The starting design was a nanobody that lay across a helical face and the N-terminal strand of its target, a plasmid stabilization protein from Bacteroidota. All structures and binding effects here were computed, not measured.

Target sequence: MNFETSRQFDKMIFKIKDQSVKIRLKKIILRIAEAKNLNEIPNLTPIVGHPNYYRIKFGDYRVGISLEEDTIWFLYFGKRDESTYKKFP

Starting nanobody, numbered sequentially rather than by an antibody scheme: QVQLVESGGGLVQAEGSLRLSCLVSGDISNAYAGGWYRQAPGKQREFVARIIDSGRIKYADSVRGRFTISKDNSKKTLYLQMGSLQPEDTAVYYCRLRGWGSYWGQGTQVTVSS

Predicted structure:
Amino acid sequence: MNFETSRQFDKMIFKIKDQSVKIRLKKIILRIAEAKNLNEIPNLTPIVGHPNYYRIKFGDYRVGISLEEDTIWFLYFGKRDESTYKKFP
Amino acid sequence: QVQLVESGGGLVQAEGSLRLSCLVSGDISNAYAGGWYRQAPGKQREFVARIIDSGRIKYADSVRGRFTISKDNSKKTLYLQMGSLQPEDTAVYYCRLRGWGSYWGQGTQVTVSS
Repeated sequence: MNFETSRQFDKMIFKIKDQSVKIRLKKIILRIAEAKNLNEIPNLTPIVGHPNYYRIKFGDYRVGISLEEDTIWFLYFGKRDESTYKKFP
Repeated sequence: QVQLVESGGGLVQAEGSLRLSCLVSGDISNAYAGGWYRQAPGKQREFVARIIDSGRIKYADSVRGRFTISKDNSKKTLYLQMGSLQPEDTAVYYCRLRGWGSYWGQGTQVTVSS
């Protein structure tokens, strides 16, 4: 699938210091890039009330995405307990 | 800190071939995708081809079978081999590198005359 990252997402991932988190996040990005559709993505859940918005879970972290015109936008990265995640999208 | 420099553009006759190169400098340890985009006058920049870290490749439908993307990791260089060129391929071609940020070259002009 085609994919893009927002400036906000890029800022969030720039702050990652933990190498194991970087490796796992890169694998998620590559899996989306290789996938034909979102049904192939494990741990992906639609966001109620927000069409075309999804979250992906890994450990304590969450990735927020949207699907727009066959392009996946990475919009959010953070821990599940953060107030900014609770307000995503 | 990451810089991309395209080369290999120019004027070519229809049905001709060109090979574009993109030399990458700086720290690319977090990179996961390289690609080519193009922009014709008065149009939006459009996707041409990409290669991801696993080696998987995608092409725009308009160039499939005519263009080939490749990379040489030892030379930090991304390539676009363009064959069977047509006037509608006339554009500025941009190299893009993706990884903890998105990096663009300044572009190289490709002009295909009939």

In CDR1, Y32 rested against target F3, K26, I29 and L30. CDR2 laid I52 over target L30, A33 and E34, paired D53 with K26, and hydrogen-bonded S54 to E34. In CDR3, R96 and R98 formed salt bridges with target E4, while W100 lay against I13, K22, L25 and K26. Each trial mutated the template, meaning the best design so far.

## Trial 1: R98L+W100F

With R98L+W100F in CDR3, predicted binding improved. Leucine gave up arginine's salt bridge to target E4 and its contacts with F3, only grazing T5. Phenylalanine lost tryptophan's hydrogen bond to the target I13 backbone but kept its packing partners and added I16. Binder Y37 and R50 made new hydrogen bonds to target residues N2 through E4, perhaps compensating. Neither mutation could be credited alone, and both entered the template.

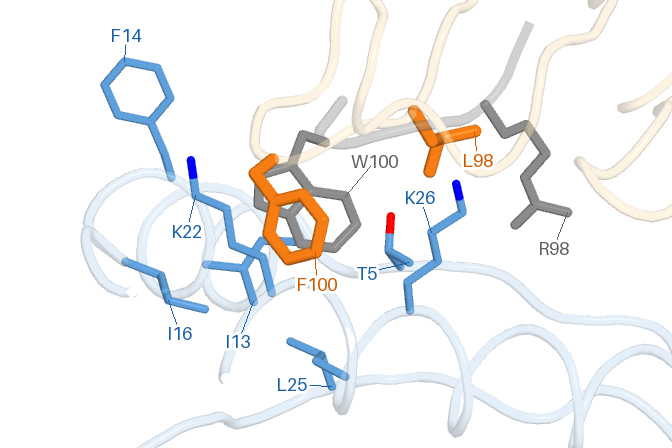
R98L and W100F near target T5, I13, I16, K22, L25 and K26, with old side chains gray, new ones orange and target residues blue. The close-ups each come from a single predicted structure, whose polar contacts are dashed; the discussion ignores those that don't recur across predictions.

## Trial 2: G101N

G101N left predicted binding about the same. Like glycine, this CDR3 asparagine merely brushed target F14, and its amide found no partner. Binder S29 gained a backbone hydrogen bond to target K26, while R96 lost its salt bridges to E4 and D10. The template was kept.

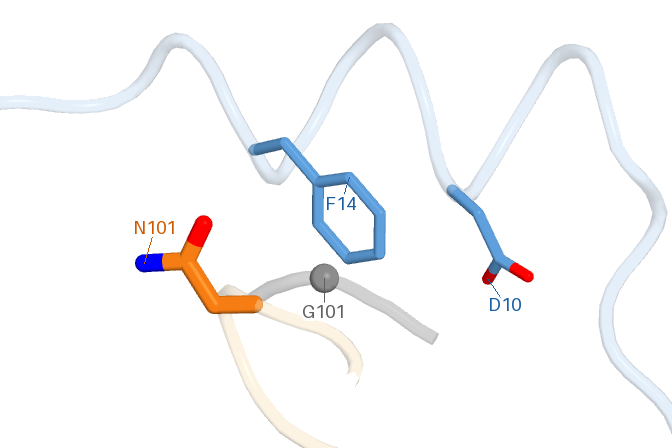
G101N beside target D10 and F14.

## Trial 3: A31Y

With A31Y in place, computed binding stayed level. This CDR1 position hydrogen-bonded to target K26 through its backbone, which either residue could supply, and the ring added no contact. Gains and losses elsewhere, mostly in CDR2, apparently balanced out, and tyrosine was not adopted.

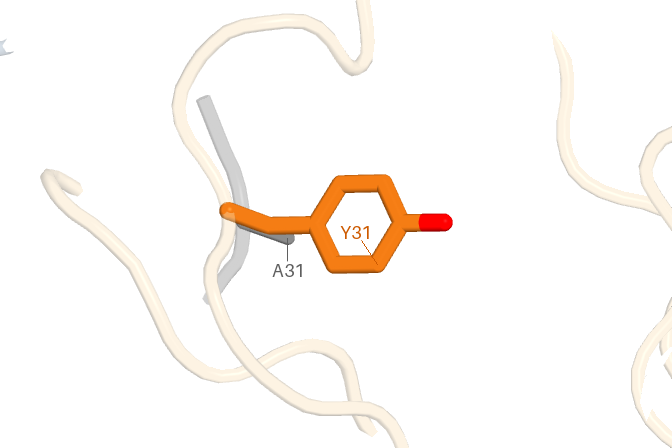
A31Y, with no target residue close enough to be drawn.

## Trial 4: N30D+S54D

As a variant of the template, N30D+S54D was predicted to bind about equally well. In CDR1, position 30 lost its hydrogen bond to target Q19. In CDR2, position 54 lost its bond to E34, as might be expected between two carboxylates, and binder I52 lost its packing too. The contacts did not explain why these losses were tolerated. Neither mutation was kept.

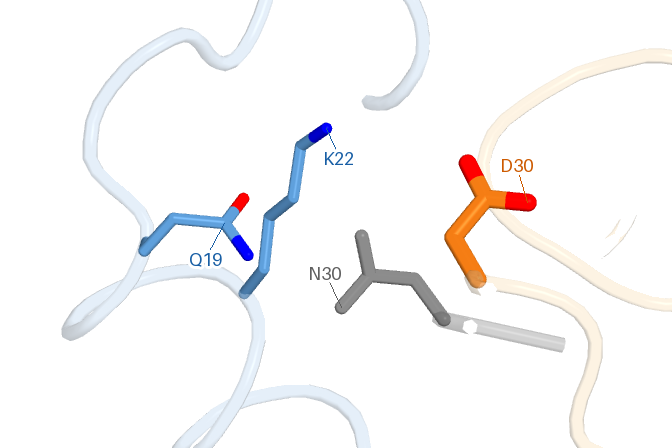
N30D near target Q19 and K22.

## Trial 5: R56K

For R56K, modelled binding was essentially unaffected. Lysine preserved the positive charge at this CDR2 position and, like arginine, lay against target E34 and hydrogen-bonded to its backbone. The template stood.

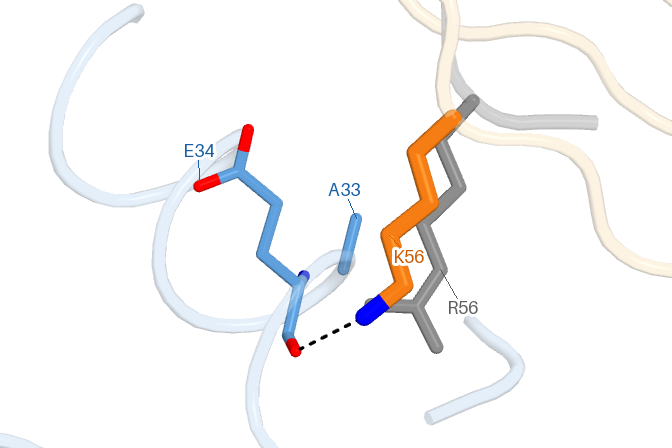
R56K beside target A33 and E34.

## Trial 6: Y32H

Y32H made predicted binding far worse. Tyrosine had covered target I29, L30 and K26, whereas the histidine variant could not be placed reliably, leaving no contacts to compare. A smaller, more polar ring plausibly suited this largely hydrophobic patch poorly. Tyrosine stayed.

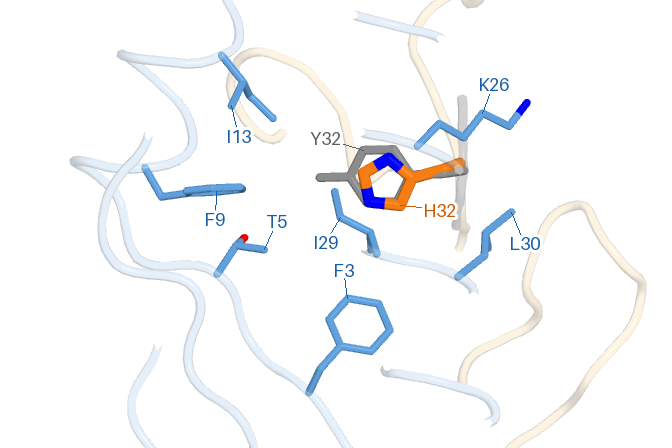
Y32H laid onto the earlier design's pose, near target F3, K26, I29 and L30.

## Trial 7: Y32F+A33M+R56T

With Y32F+A33M+R56T in place, predicted binding rose sharply. F32 sat against target K26 and I29, M33 only skimmed F3 as alanine had, and T56 gave up arginine's hold on E34. CDR1 also lost hydrogen bonds to target Q19 and K26, so added contacts could not account for the gain. Removing a hydroxyl from a hydrophobic patch might have helped, but this trial could not separate the mutations. All three entered the template.

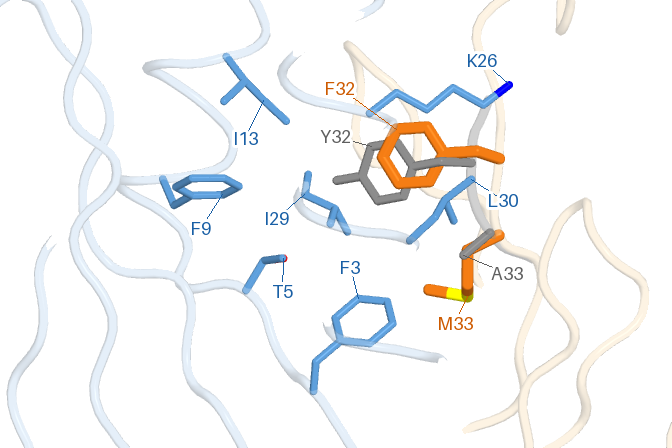
Y32F and A33M near target F3, K26, I29 and L30.

## Trial 8: S102A

The S102A variant was predicted to be a weaker binder. This CDR3 serine had hydrogen-bonded to target D10, whereas alanine could only rest against it. With no other contact changing, the missing bond was the likely cause. Serine was retained.

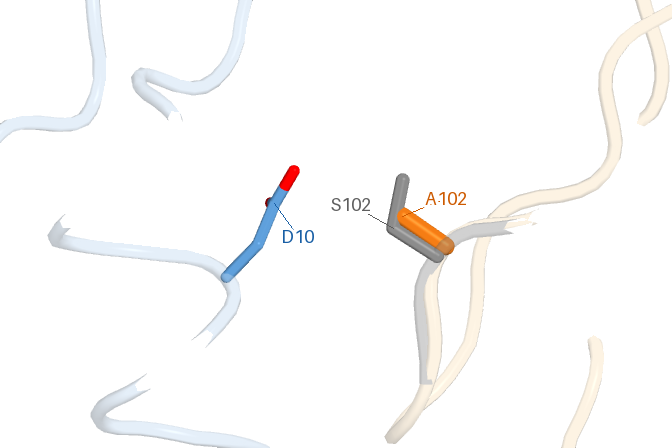
S102A beside target D10.

## Trial 9: I52V

For I52V, computed binding barely moved. The shorter CDR2 side chain stayed on target L30 and exchanged contact with E34 for F3. Binder R50 gained a salt bridge to target E4, while F100 lost contact with K26. Either branched hydrophobic residue seemed adequate, and the template kept isoleucine.

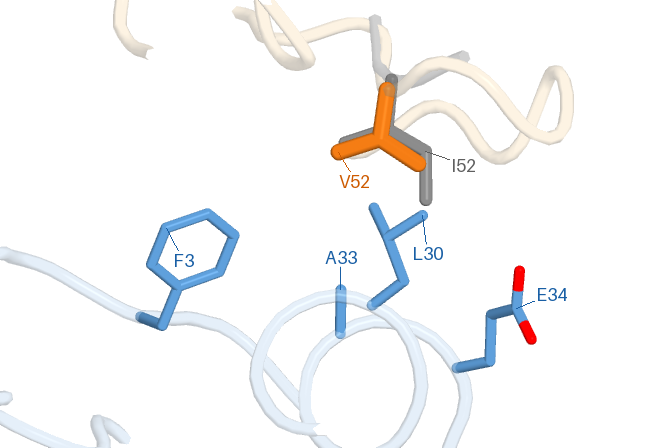
I52V among target F3, L30, A33 and E34.

## Trial 10: A31I

A31I improved predicted binding. Neither alanine nor isoleucine touched the target consistently in this template. Elsewhere, binder R50 moved a hydrogen bond from the backbone of target M1 to that of F3, and K58 settled against N2. An indirect effect on CDR1's shape was possible, but the contacts offered no clear explanation. I31 joined the template.

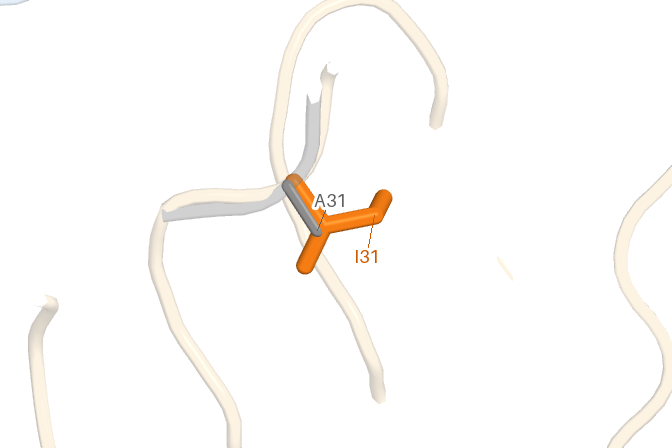
A31I, with no target residue near enough to be shown.

## Trial 11: N30G+I52N+F100T

With N30G+I52N+F100T in place, predicted binding fell steeply, and no reliable binding arrangement emerged. N30 had only grazed target K22, but I52 had covered L30 and E34, and F100 had filled the patch around I13, I16 and L25. Making both hydrophobic residues polar was a plausible cause, though glycine might also have loosened CDR1. None of the mutations was kept.

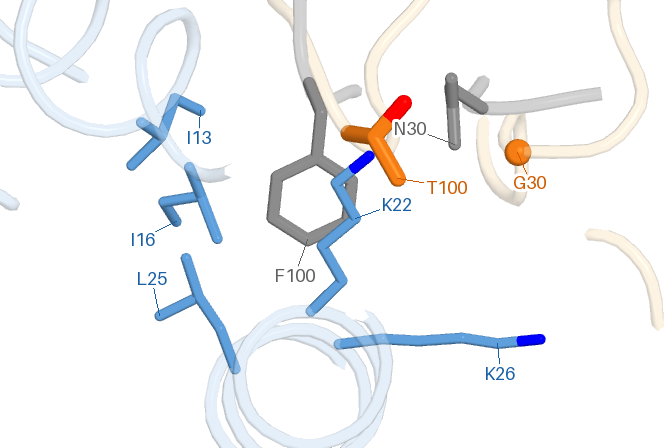
F100T and N30G near target I13, I16, K22, L25 and K26.

## Trial 12: F32Y

The reversion F32Y was predicted to bind far more weakly than the template. Both rings contacted target K26, I29 and L30, but contacts shifted elsewhere: binder R96 lost its salt bridge to target D10, and F100 lost K26. The hydroxyl may have been costly to bury or may have nudged the interface. This isolated the value of F32, which stayed, and suggested that it had contributed in trial 7.

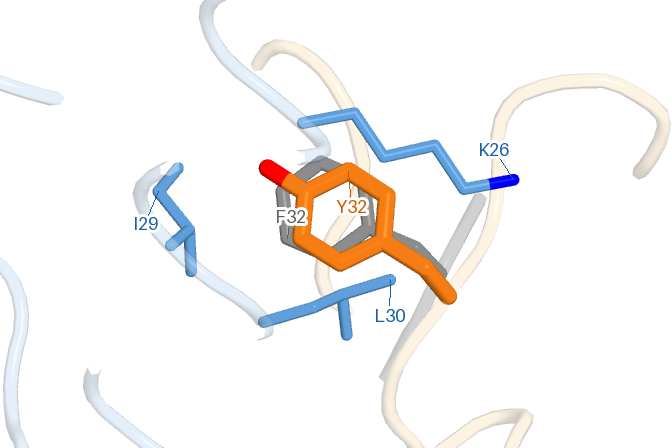
F32Y against target K26, I29 and L30.

## Trial 13: G34M+S54T+G99S

For G34M+S54T+G99S, modelled binding was about unchanged. Threonine kept serine's hydrogen bond to target E34 and added packing there, while neighbouring I52 traded L30 and E34 for A33. Position 34 in CDR1 still made no consistent contact, and position 99 in CDR3 still only brushed target I13. The template was kept.

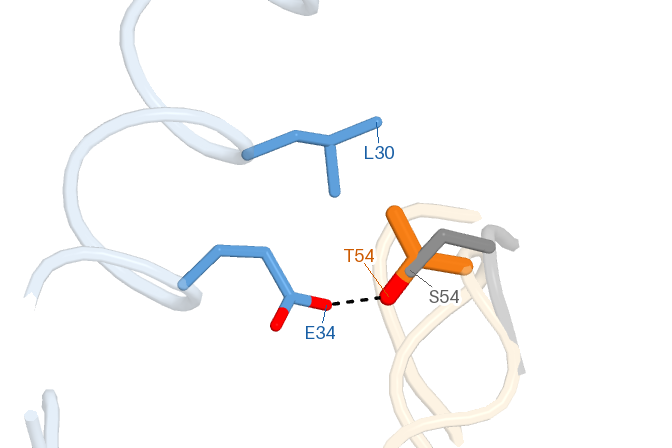
S54T near target L30 and E34.

## Trial 14: N30S

With N30S, predicted binding held. Asparagine's faint contact with target K22 disappeared, as did the packing of binder K58 on N2 and L98 on T5. Position 30 appeared peripheral, and serine was not adopted.

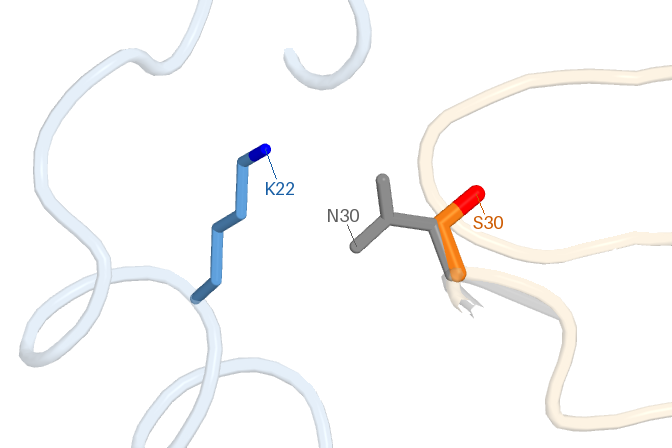
N30S near target K22.

## Trial 15: F100W

With F100W in place, computed binding fell. Tryptophan touched the same target residues as phenylalanine, namely I13, I16, K22, L25 and K26, so the contacts alone did not explain the drop. The smaller ring, with no polar NH to satisfy, may simply have fitted better. F100 stayed.

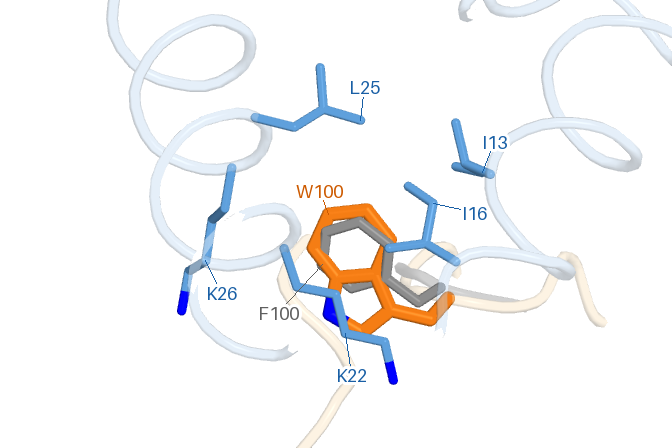
F100W among target I13, I16, K22, L25 and K26.

## Trial 16: L98F+G99S+F100W

The L98F+G99S+F100W variant was predicted to be a weaker binder. F98 reached beyond target T5 to F3, I13 and I29, S99 made no lasting contact, and W100 kept phenylalanine's partners. Binder R50 lost its hold on target N2 and F3, bonding instead to the M1 and A33 backbones. Because F100W alone had already been unfavorable, F98 could not be blamed, but its extra contacts did not rescue the variant. The template stood.

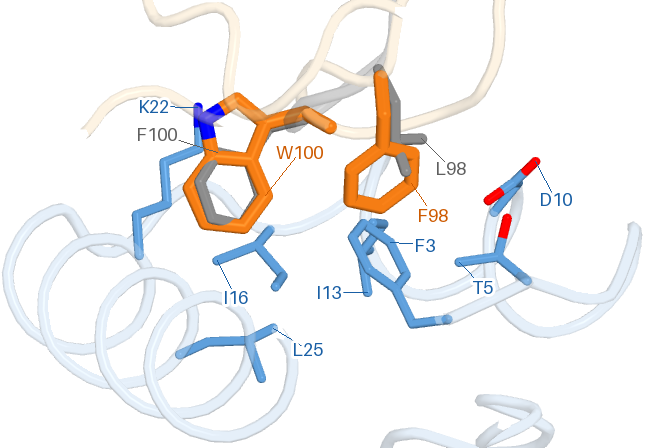
F100W and L98F near target F3, T5, I13, I16, K22 and L25.

## The final design

The best design came from trial 10 and carried A31I+Y32F+A33M+R56T+R98L+W100F. It was predicted to bind far better than the start, with a confidently modelled interface.

Final sequence: QVQLVESGGGLVQAEGSLRLSCLVSGDISNIFMGGWYRQAPGKQREFVARIIDSGTIKYADSVRGRFTISKDNSKKTLYLQMGSLQPEDTAVYYCRLLGFGSYWGQGTQVTVSS

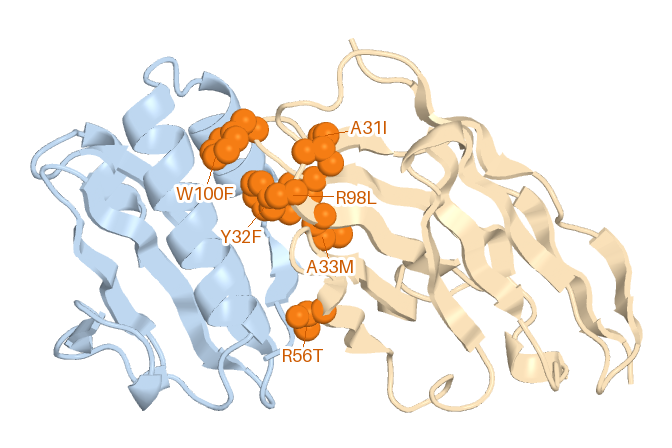
The whole final complex, with the target pale blue, the binder pale orange and side chains that differ from the start as orange spheres.

## What the target wants

The predictions favored phenylalanine at two binder positions on the target's helical face: 32, against K26, I29 and L30, and 100, against I13, I16, K22, L25 and K26. They also favored a hydrogen-bond donor at 102 for target D10, and isoleucine at 31 for reasons that remained unclear. Either isoleucine or valine served at 52, over target L30.

Other contacts completed the modelled interface without being tested individually. Binder D53 and R96 paired with target K26 and D10, while Y37, F47, R50, K58 and L98 held the stretch from N2 to T5. Positions 30, 54, 56 and 101 tolerated substitution.

The predictions argued against tyrosine or histidine at 32, tryptophan at 100, alanine at 102, and the combination that made both 52 and 100 polar. At the two aromatic sites, they favored a plain hydrophobic ring over a larger or more polar one.